The starting design was a 93-residue minibinder that laid its second and third helices against the twitching motility protein PilT from Actinomycetes, possibly represented here by a single domain. All structures and binding effects described below were predicted by computation, and none was measured.

Target sequence: MNLGCPTCPDLGSFGDVVYDAGMLIALAEKKPGVAVARHREFGRKGLPVVPAPVVAQAWRGGASQARLARALKECAVVCCYTEIEWRRVGELIGRADLPARKKPDPVDGLVALTAFQIGAALVATSDPDDIAAYLRQLPGGEAVIPVRV

Starting design: SRAEEVEAEAREWLSQYGGSAEELMRNFRDYARLIRFIMPDPDEEGISPERARTVPELIQEAIDHIRRVLEKRFPGVDFEKFLALVLANARAM

The predicted pose of the binder on its target:
């Protein structure tokens, strides 16, 4: 990602966790849950990182969006990705060993690439097996741990 | 420091795994940082009930992931010893 982008949060504000859409959807739910407790924990030592396309997967409008809007204020939303990075995403999702009949997801591929590039420790996801499959295509990517929400 | 001593012990022990040693050592350091990230700070006074429940759950999920990685990618490595050293390093940081 382009870490010098003036519209993106400063790299020094980043925590060690990247979110996918499953995490954001869980944070938008009405009742307190595991996702809220984990969000608070993940935010203790820096902002959880959200690739901007993940926001588009989760954001729909309506009453639940006030909770999601609040959660996103507690995240670092990153929007500046290069064509080279998107081509890397295409390559890693094309090589991933997903379960039969499961289609590659370029946004989840970007989530994995983002975690790898910033040296994050965790990806908070509703589908840790998919994220793990993408991370395996990156040298050293298995040091990043996908955790289920 | 104690953290440096644990890291040196891990490096010496992992050297027996030949071509895998560099990758295992990289994973060791990354996993120790992860566990340290999740752990409460040593001077933290009074852990909330929410944290007292959440932190052990996250640590266990990390341990389960480390086991799966070692079993799949490094099947000859002694998981219990690897984990013990990771935890020792995380505590020493």

On the binder's helix 2, Tyr31, Leu34 and Phe37 covered a largely nonpolar target surface that included Phe42, Leu122 and Ile145. Helix 3 formed salt bridges with the target's Arg38, Arg40 and Glu41, and its far end reached the target's Glu142. Each trial was compared with the best design so far, called the reference.

## Trial 1: Glu57 and Leu58

With alanine in place of Glu57 and methionine in place of Leu58, both on helix 3, the predicted effect was negative. Leu58 had rested against the target's Arg38 and Phe42, while Glu57 only grazed Arg38. The variant could not be placed reliably, and neither mutation could be blamed alone. The starting design remained the reference.

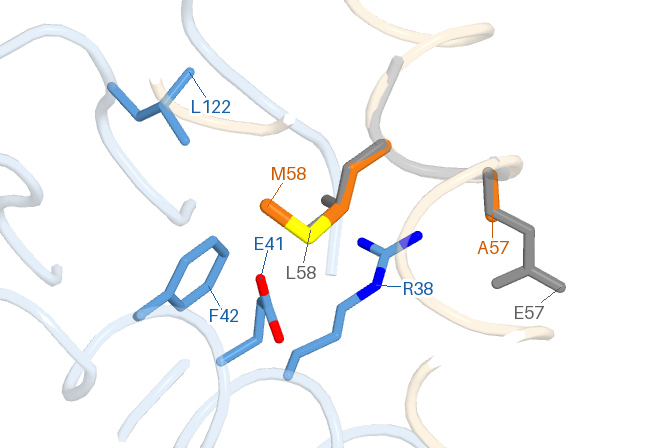
Alanine in place of Glu57 and methionine in place of Leu58, with old side chains gray, new ones orange, and the target's Arg38, Glu41, Phe42 and Leu122 blue. These views use one predicted model apiece and draw its polar contacts as dashes; a bond that most other predictions lack is treated as absent in the text.

## Trial 2: Arg51

Tyrosine in place of Arg51, on helix 3, left the modelled interaction about the same. The arginine had paired with the target's Glu41 but lay near the like-charged Arg44. Tyrosine instead packed against the target's Ala37, Arg38 and Glu41, and the binder shifted, losing its salt bridge to Arg40. Gains and losses may have cancelled, and the mutation was not kept.

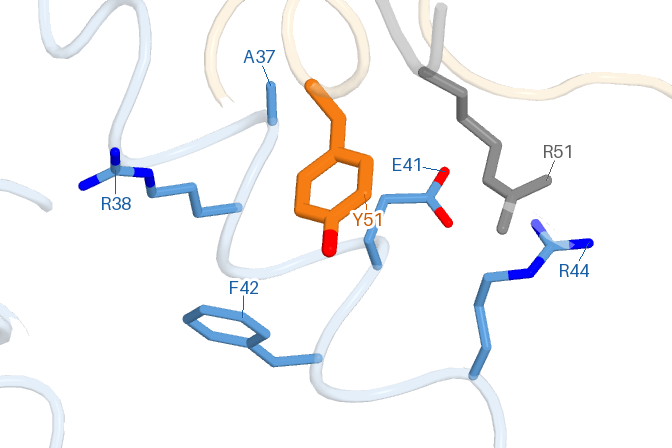
Tyrosine in place of Arg51, with the target's Ala37, Arg38, Glu41 and Arg44.

## Trial 3: Glu61

The variant with aspartate in place of Glu61 was expected to be a weaker binder and was set aside. From helix 3, the glutamate had formed a salt bridge with the target's Arg38 and touched Val147. No dependable pose emerged, but aspartate offers the same charge on a shorter side chain, which suggested that reach mattered.

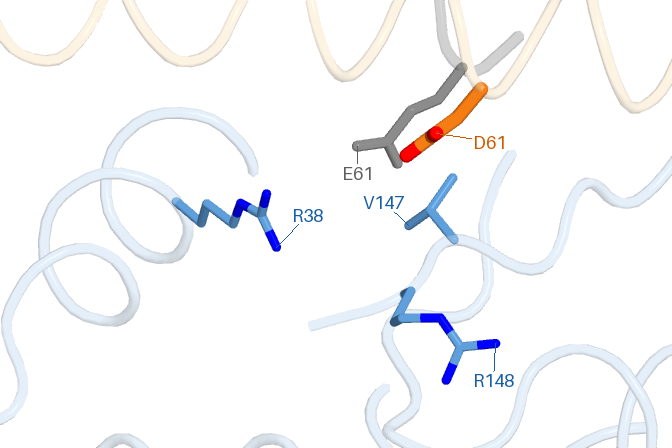
Aspartate in place of Glu61, with the target's Arg38, Val147 and Arg148.

## Trial 4: His65

Methionine in place of His65 made the modelled interaction weaker, so histidine stayed. This helix 3 residue had hydrogen-bonded to the backbone of the target's Glu142 while leaning on Ile145. Methionine's side chain cannot donate such a bond, a plausible cause, although the variant's placement was uncertain.

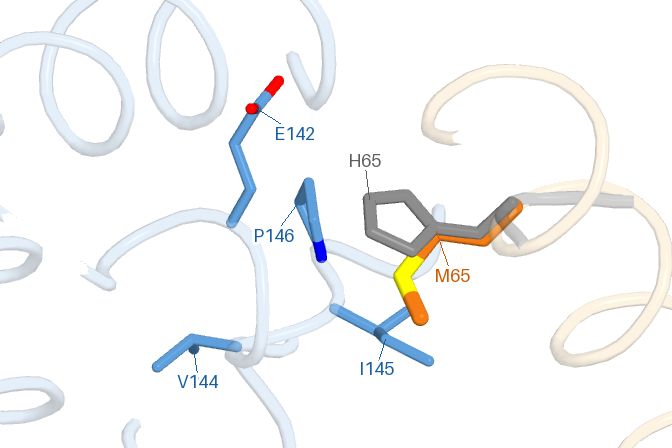
Methionine in place of His65, laid onto the earlier design's pose, with the target's Glu142 and Ile145.

## Trial 5: Lys72

For arginine in place of Lys72, late in helix 3, the predicted effect was strongly positive. Lysine had merely sat near the target's like-charged Arg136. Arginine still faced that charge, but packed against Arg136 and formed a salt bridge with the target's Glu142, probably helped by its broad, flat guanidinium group. Elsewhere, the binder's Phe37 and Leu58 gained contacts with the target's Ala121 and Val147, respectively. This variant became the reference.

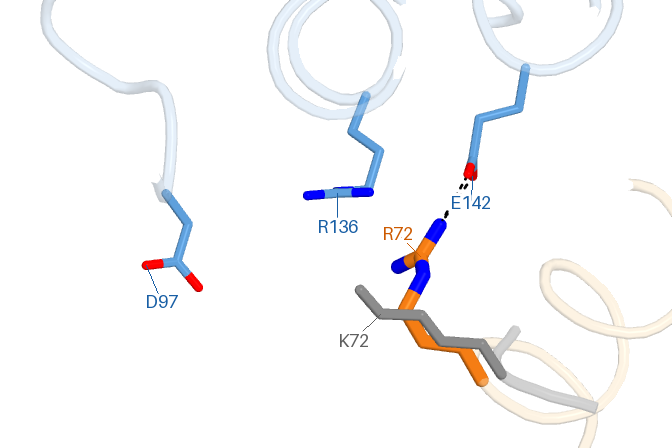
Arginine in place of Lys72, with the target's Asp97, Arg136 and Glu142.

## Trial 6: Tyr31 and Glu44

With phenylalanine in place of Tyr31 and glutamine in place of Glu44, the modelled interaction became much weaker. On helix 2, removing the tyrosine hydroxyl removed a hydrogen bond to the backbone of the target's Glu142. In the following loop, neutral glutamine gave up a salt bridge with the target's Arg44. Either loss could have contributed, and both mutations were dropped.

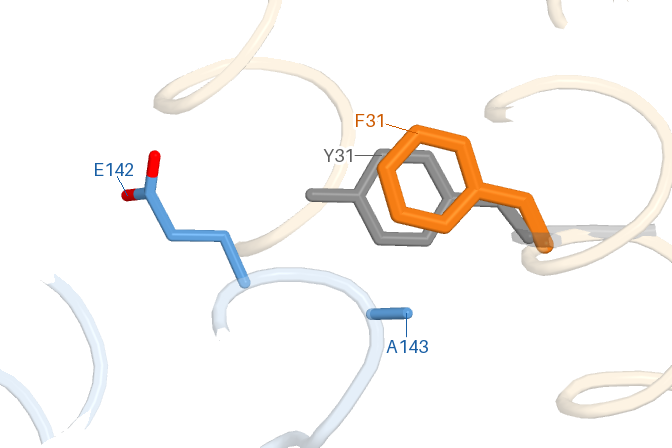
Phenylalanine in place of Tyr31, with the target's Glu142 and Ala143.

## Trial 7: Arg26

Tyrosine in place of Arg26, on helix 2, had a negative predicted effect. Arginine had made no lasting contact, whereas the ring lay against the target's Gly140. The binder's Arg33 gained polar contacts, but its Arg36 came near the target's like-charged Lys45, and some packing on the target's Ala121 and Val147 was lost. Those costs may have outweighed the gains. The reference was unchanged.

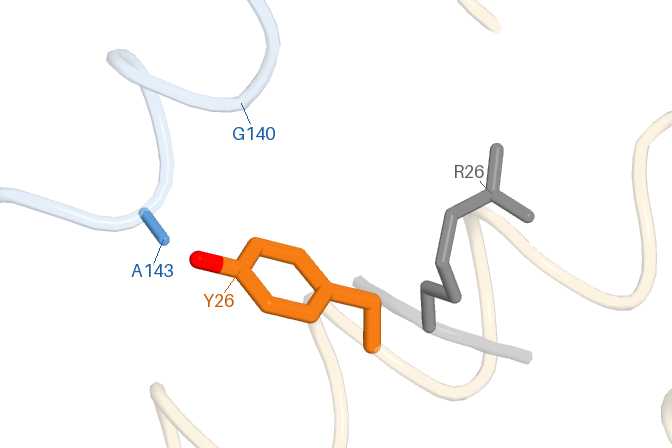
Tyrosine in place of Arg26, with the target's Gly140 and Ala143.

## Trial 8: Val55

Threonine in place of Val55 was expected to give a much weaker binder and was not retained. This helix 3 valine had only brushed the target's Glu41, and the variant had no trustworthy pose. Threonine exchanges a methyl group for a polar hydroxyl, but the contacts did not explain so large an effect.

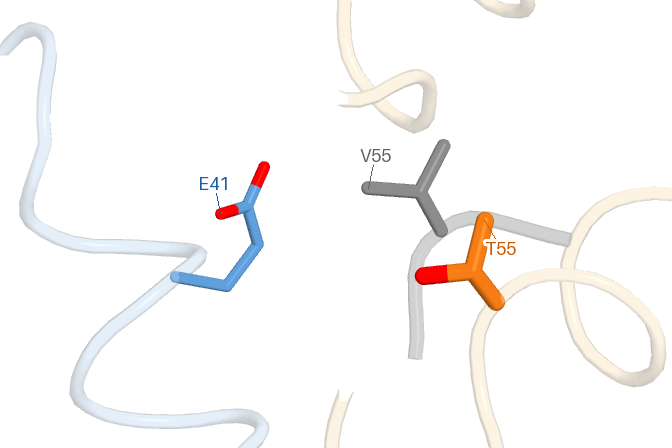
Threonine in place of Val55, with the target's Glu41.

## Trial 9: Asp41

When valine was put in place of Asp41, the predicted effect was strongly negative. From the loop between helices 2 and 3, aspartate had formed a salt bridge with the target's Lys45. Uncharged valine cannot do this and may also have suited the loop poorly, though its position could not be established. Aspartate was retained.

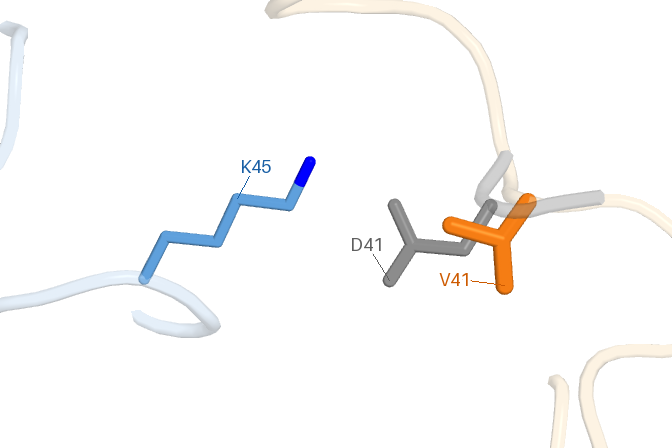
Valine in place of Asp41, laid onto the earlier design's pose, with the target's Lys45.

## Trial 10: Asn27

Leucine in place of Asn27 made the modelled interaction stronger. Asparagine had found no steady partner on the target, while leucine reached from helix 2 to the target's Ala143. Covering that small nonpolar side chain apparently outweighed the loss of contact between the binder's Phe37 and the target's Ala121. Leu27 joined Arg72 in the reference.

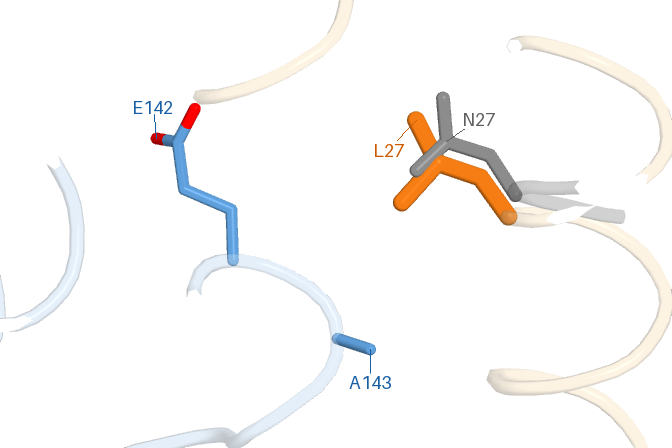
Leucine in place of Asn27, with the target's Glu142 and Ala143.

## Trial 11: Tyr31

With lysine in place of Tyr31, the design was expected to be a far weaker binder and was discarded. Tyrosine had hydrogen-bonded to the target's Glu142 backbone and lain against Glu142, Ala143 and Ile145. The variant's binding mode was unresolved, but a flexible, charged chain was probably a poor substitute for a ring on this partly nonpolar patch.

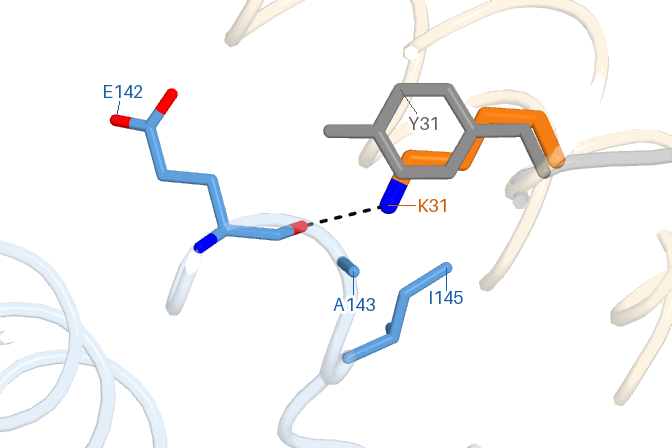
Lysine in place of Tyr31, with the target's Glu142, Ala143 and Ile145.

## Trial 12: Arg26 and Asp30

Tyrosine in place of Arg26, together with arginine in place of Asp30, had a positive predicted effect. The previously unengaged position 26 now touched the target's Gly140 and Ala143. One turn along helix 2, Arg30 kept the aspartate's contact with Ala143 and added hydrogen bonds to the target's backbone at Gly119 and Ala120, a task suited to a long hydrogen-bond donor. Since Tyr26 alone had been unfavorable, Arg30 probably supplied or enabled the gain, although the binder had also acquired Leu27 in between. Both mutations entered the reference.

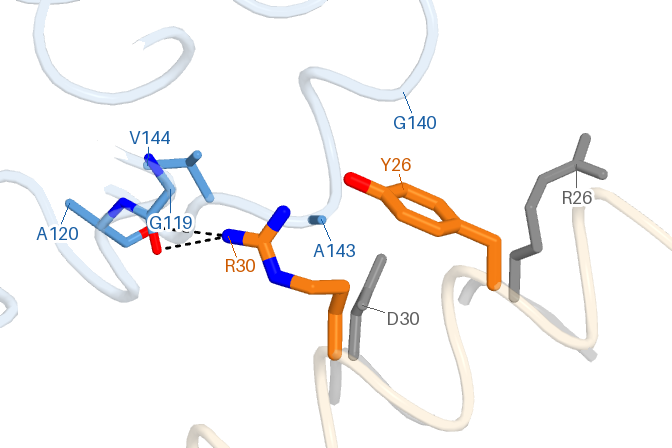
Tyrosine in place of Arg26 and arginine in place of Asp30, with the target's Gly119, Ala120, Gly140 and Ala143.

## Trial 13: Tyr26 and His65

Glutamine in place of Tyr26 and arginine in place of His65 made the modelled interaction much weaker. Glutamine lost the ring's contacts with the target's Gly140 and Ala143. Arg65 preserved the histidine's contacts and added a hydrogen bond to the target's Val144 backbone. However, the binder moved, taking Leu27 off the target's Ala143 and redirecting Arg30 from the target's Gly119 to Phe116. The two mutations' effects could not be separated, and neither was kept.

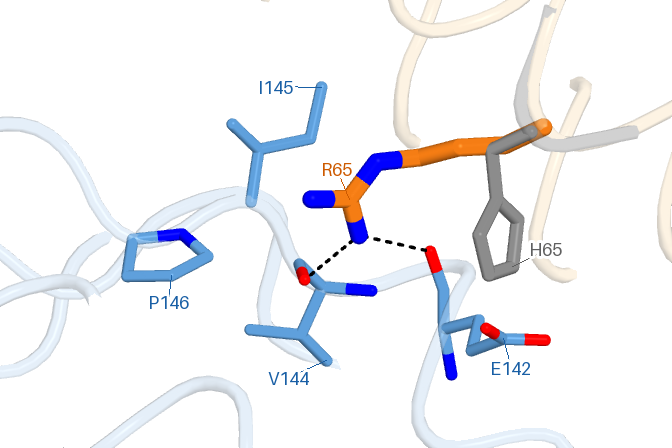
Arginine in place of His65, with the old binder laid onto the new pose beside the target's Glu142, Val144 and Ile145.

## Trial 14: Glu50

For glycine in place of Glu50, early in helix 3, the predicted effect was negative. Glutamate had paired with the target's Arg40 and packed against Ala37, whereas glycine lost the salt bridge and scarcely reached Ala37. Those losses, perhaps with glycine's low helix propensity, seemed to outweigh extra packing by the binder's Phe37. The reference stood.

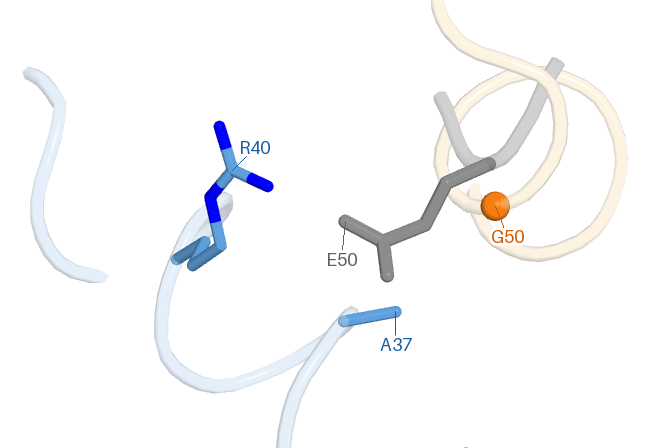
Glycine in place of Glu50, with the target's Ala37 and Arg40.

## Trial 15: Leu34

The variant with alanine in place of Leu34 was expected to be a stronger binder. On helix 2, leucine had touched the target's Ala121, Leu122 and Ile145, while alanine reached only Ala121. Yet the backbones of the binder's Arg36 and Phe37 gained hydrogen bonds to the target's Lys45, and Phe37 met the target's Phe42. The smaller side chain may have let the helix settle more favorably, even though the binder's Arg73 lost its salt bridge to the target's Glu142. Ala34 was carried forward.

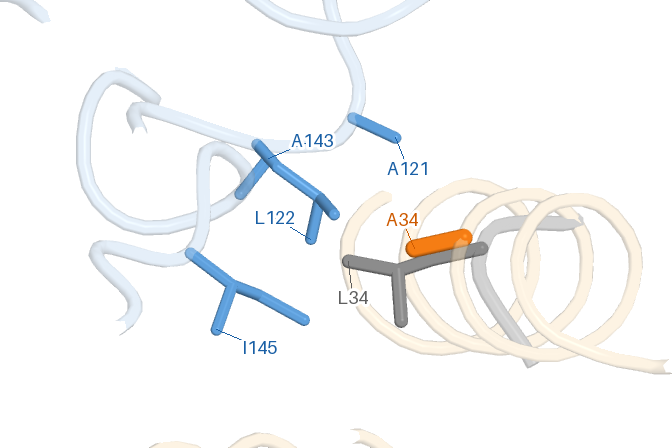
Alanine in place of Leu34, with the target's Ala121, Leu122 and Ile145.

## Trial 16: Glu50

With aspartate in place of Glu50, the predicted effect was roughly neutral, and glutamate stayed. The shorter acid still touched the target's Ala37 but lost the salt bridge to Arg40. This suggested that glycine's earlier penalty had owed more to lost packing or helix stability than to that bridge.

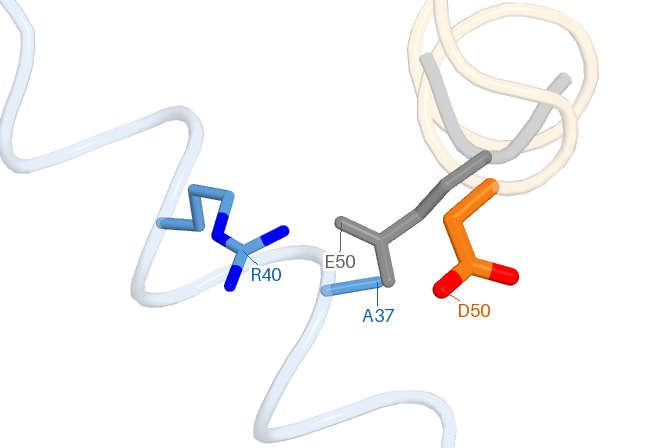
Aspartate in place of Glu50, with the target's Ala37 and Arg40.

## Trial 17: His65 and Arg72

Tryptophan in place of His65 and histidine in place of Arg72 left the modelled interaction essentially unchanged. Tryptophan, which also has a ring NH, kept the hydrogen bond to the target's Glu142 backbone and extended the packing to Ala132 and Glu142. His72 lost the arginine's contacts with the target's Arg136 and Glu142, while the binder's Arg73 regained its bridge to Glu142. These changes may have offset one another, and neither mutation was adopted.

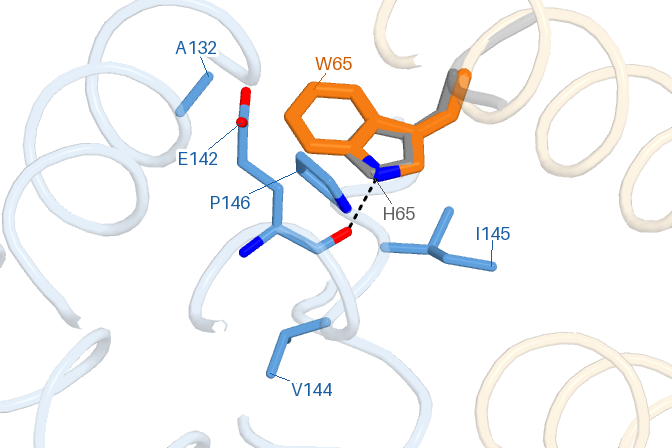
Tryptophan in place of His65, with the target's Ala132, Glu142, Ile145 and Pro146.

## The final design

The best design was the reference set in trial 15. It carried tyrosine in place of Arg26, leucine in place of Asn27, arginine in place of Asp30, alanine in place of Leu34 and arginine in place of Lys72. Its interface was modelled with confidence, and it was expected to be a much stronger binder than the start.

Final design: SRAEEVEAEAREWLSQYGGSAEELMYLFRRYARAIRFIMPDPDEEGISPERARTVPELIQEAIDHIRRVLERRFPGVDFEKFLALVLANARAM

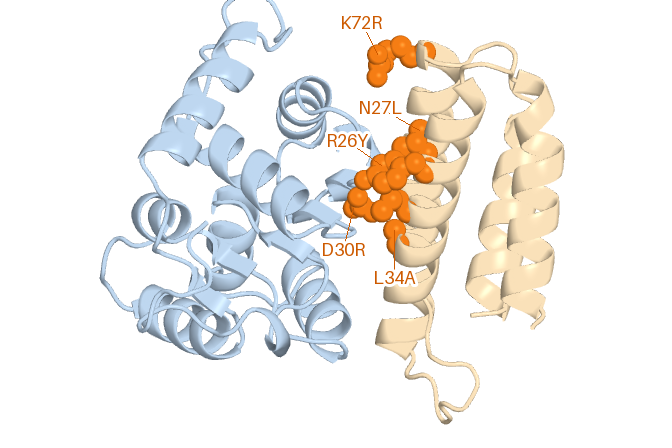
The whole final complex, with the target pale blue, the binder pale orange and the side chains that differ from the start as orange spheres.

## What the target wanted

The predictions favored a binder that surrounded the target's stretch from Glu142 to Ile145. That meant rings able to donate hydrogen bonds at binder positions 31 and 65, nonpolar leucine at 27 over the target's Ala143, and arginine rather than lysine at 72 to pair with Glu142. Arginine at 30, reaching the target's backbone, was favored together with tyrosine at 26. On the neighboring nonpolar surface, a small alanine was preferred at 34, while the binder's Phe37 and Leu58 supplied bulk. Acids at binder positions 41 and 61 matched the target's Lys45 and Arg38, with the longer glutamate preferred at 61.

As single changes to the binder, the predictions disfavored lysine at 31, valine at 41 and threonine at 55 most sharply, followed by glycine at 50, aspartate at 61, methionine at 65, and tyrosine at 26 without Leu27 and Arg30. The unfavorable pairs were Ala57 with Met58, Phe31 with Gln44, and Gln26 with Arg65. Overall, they favored side chains that fitted their own site while leaving the rest of the interface well seated.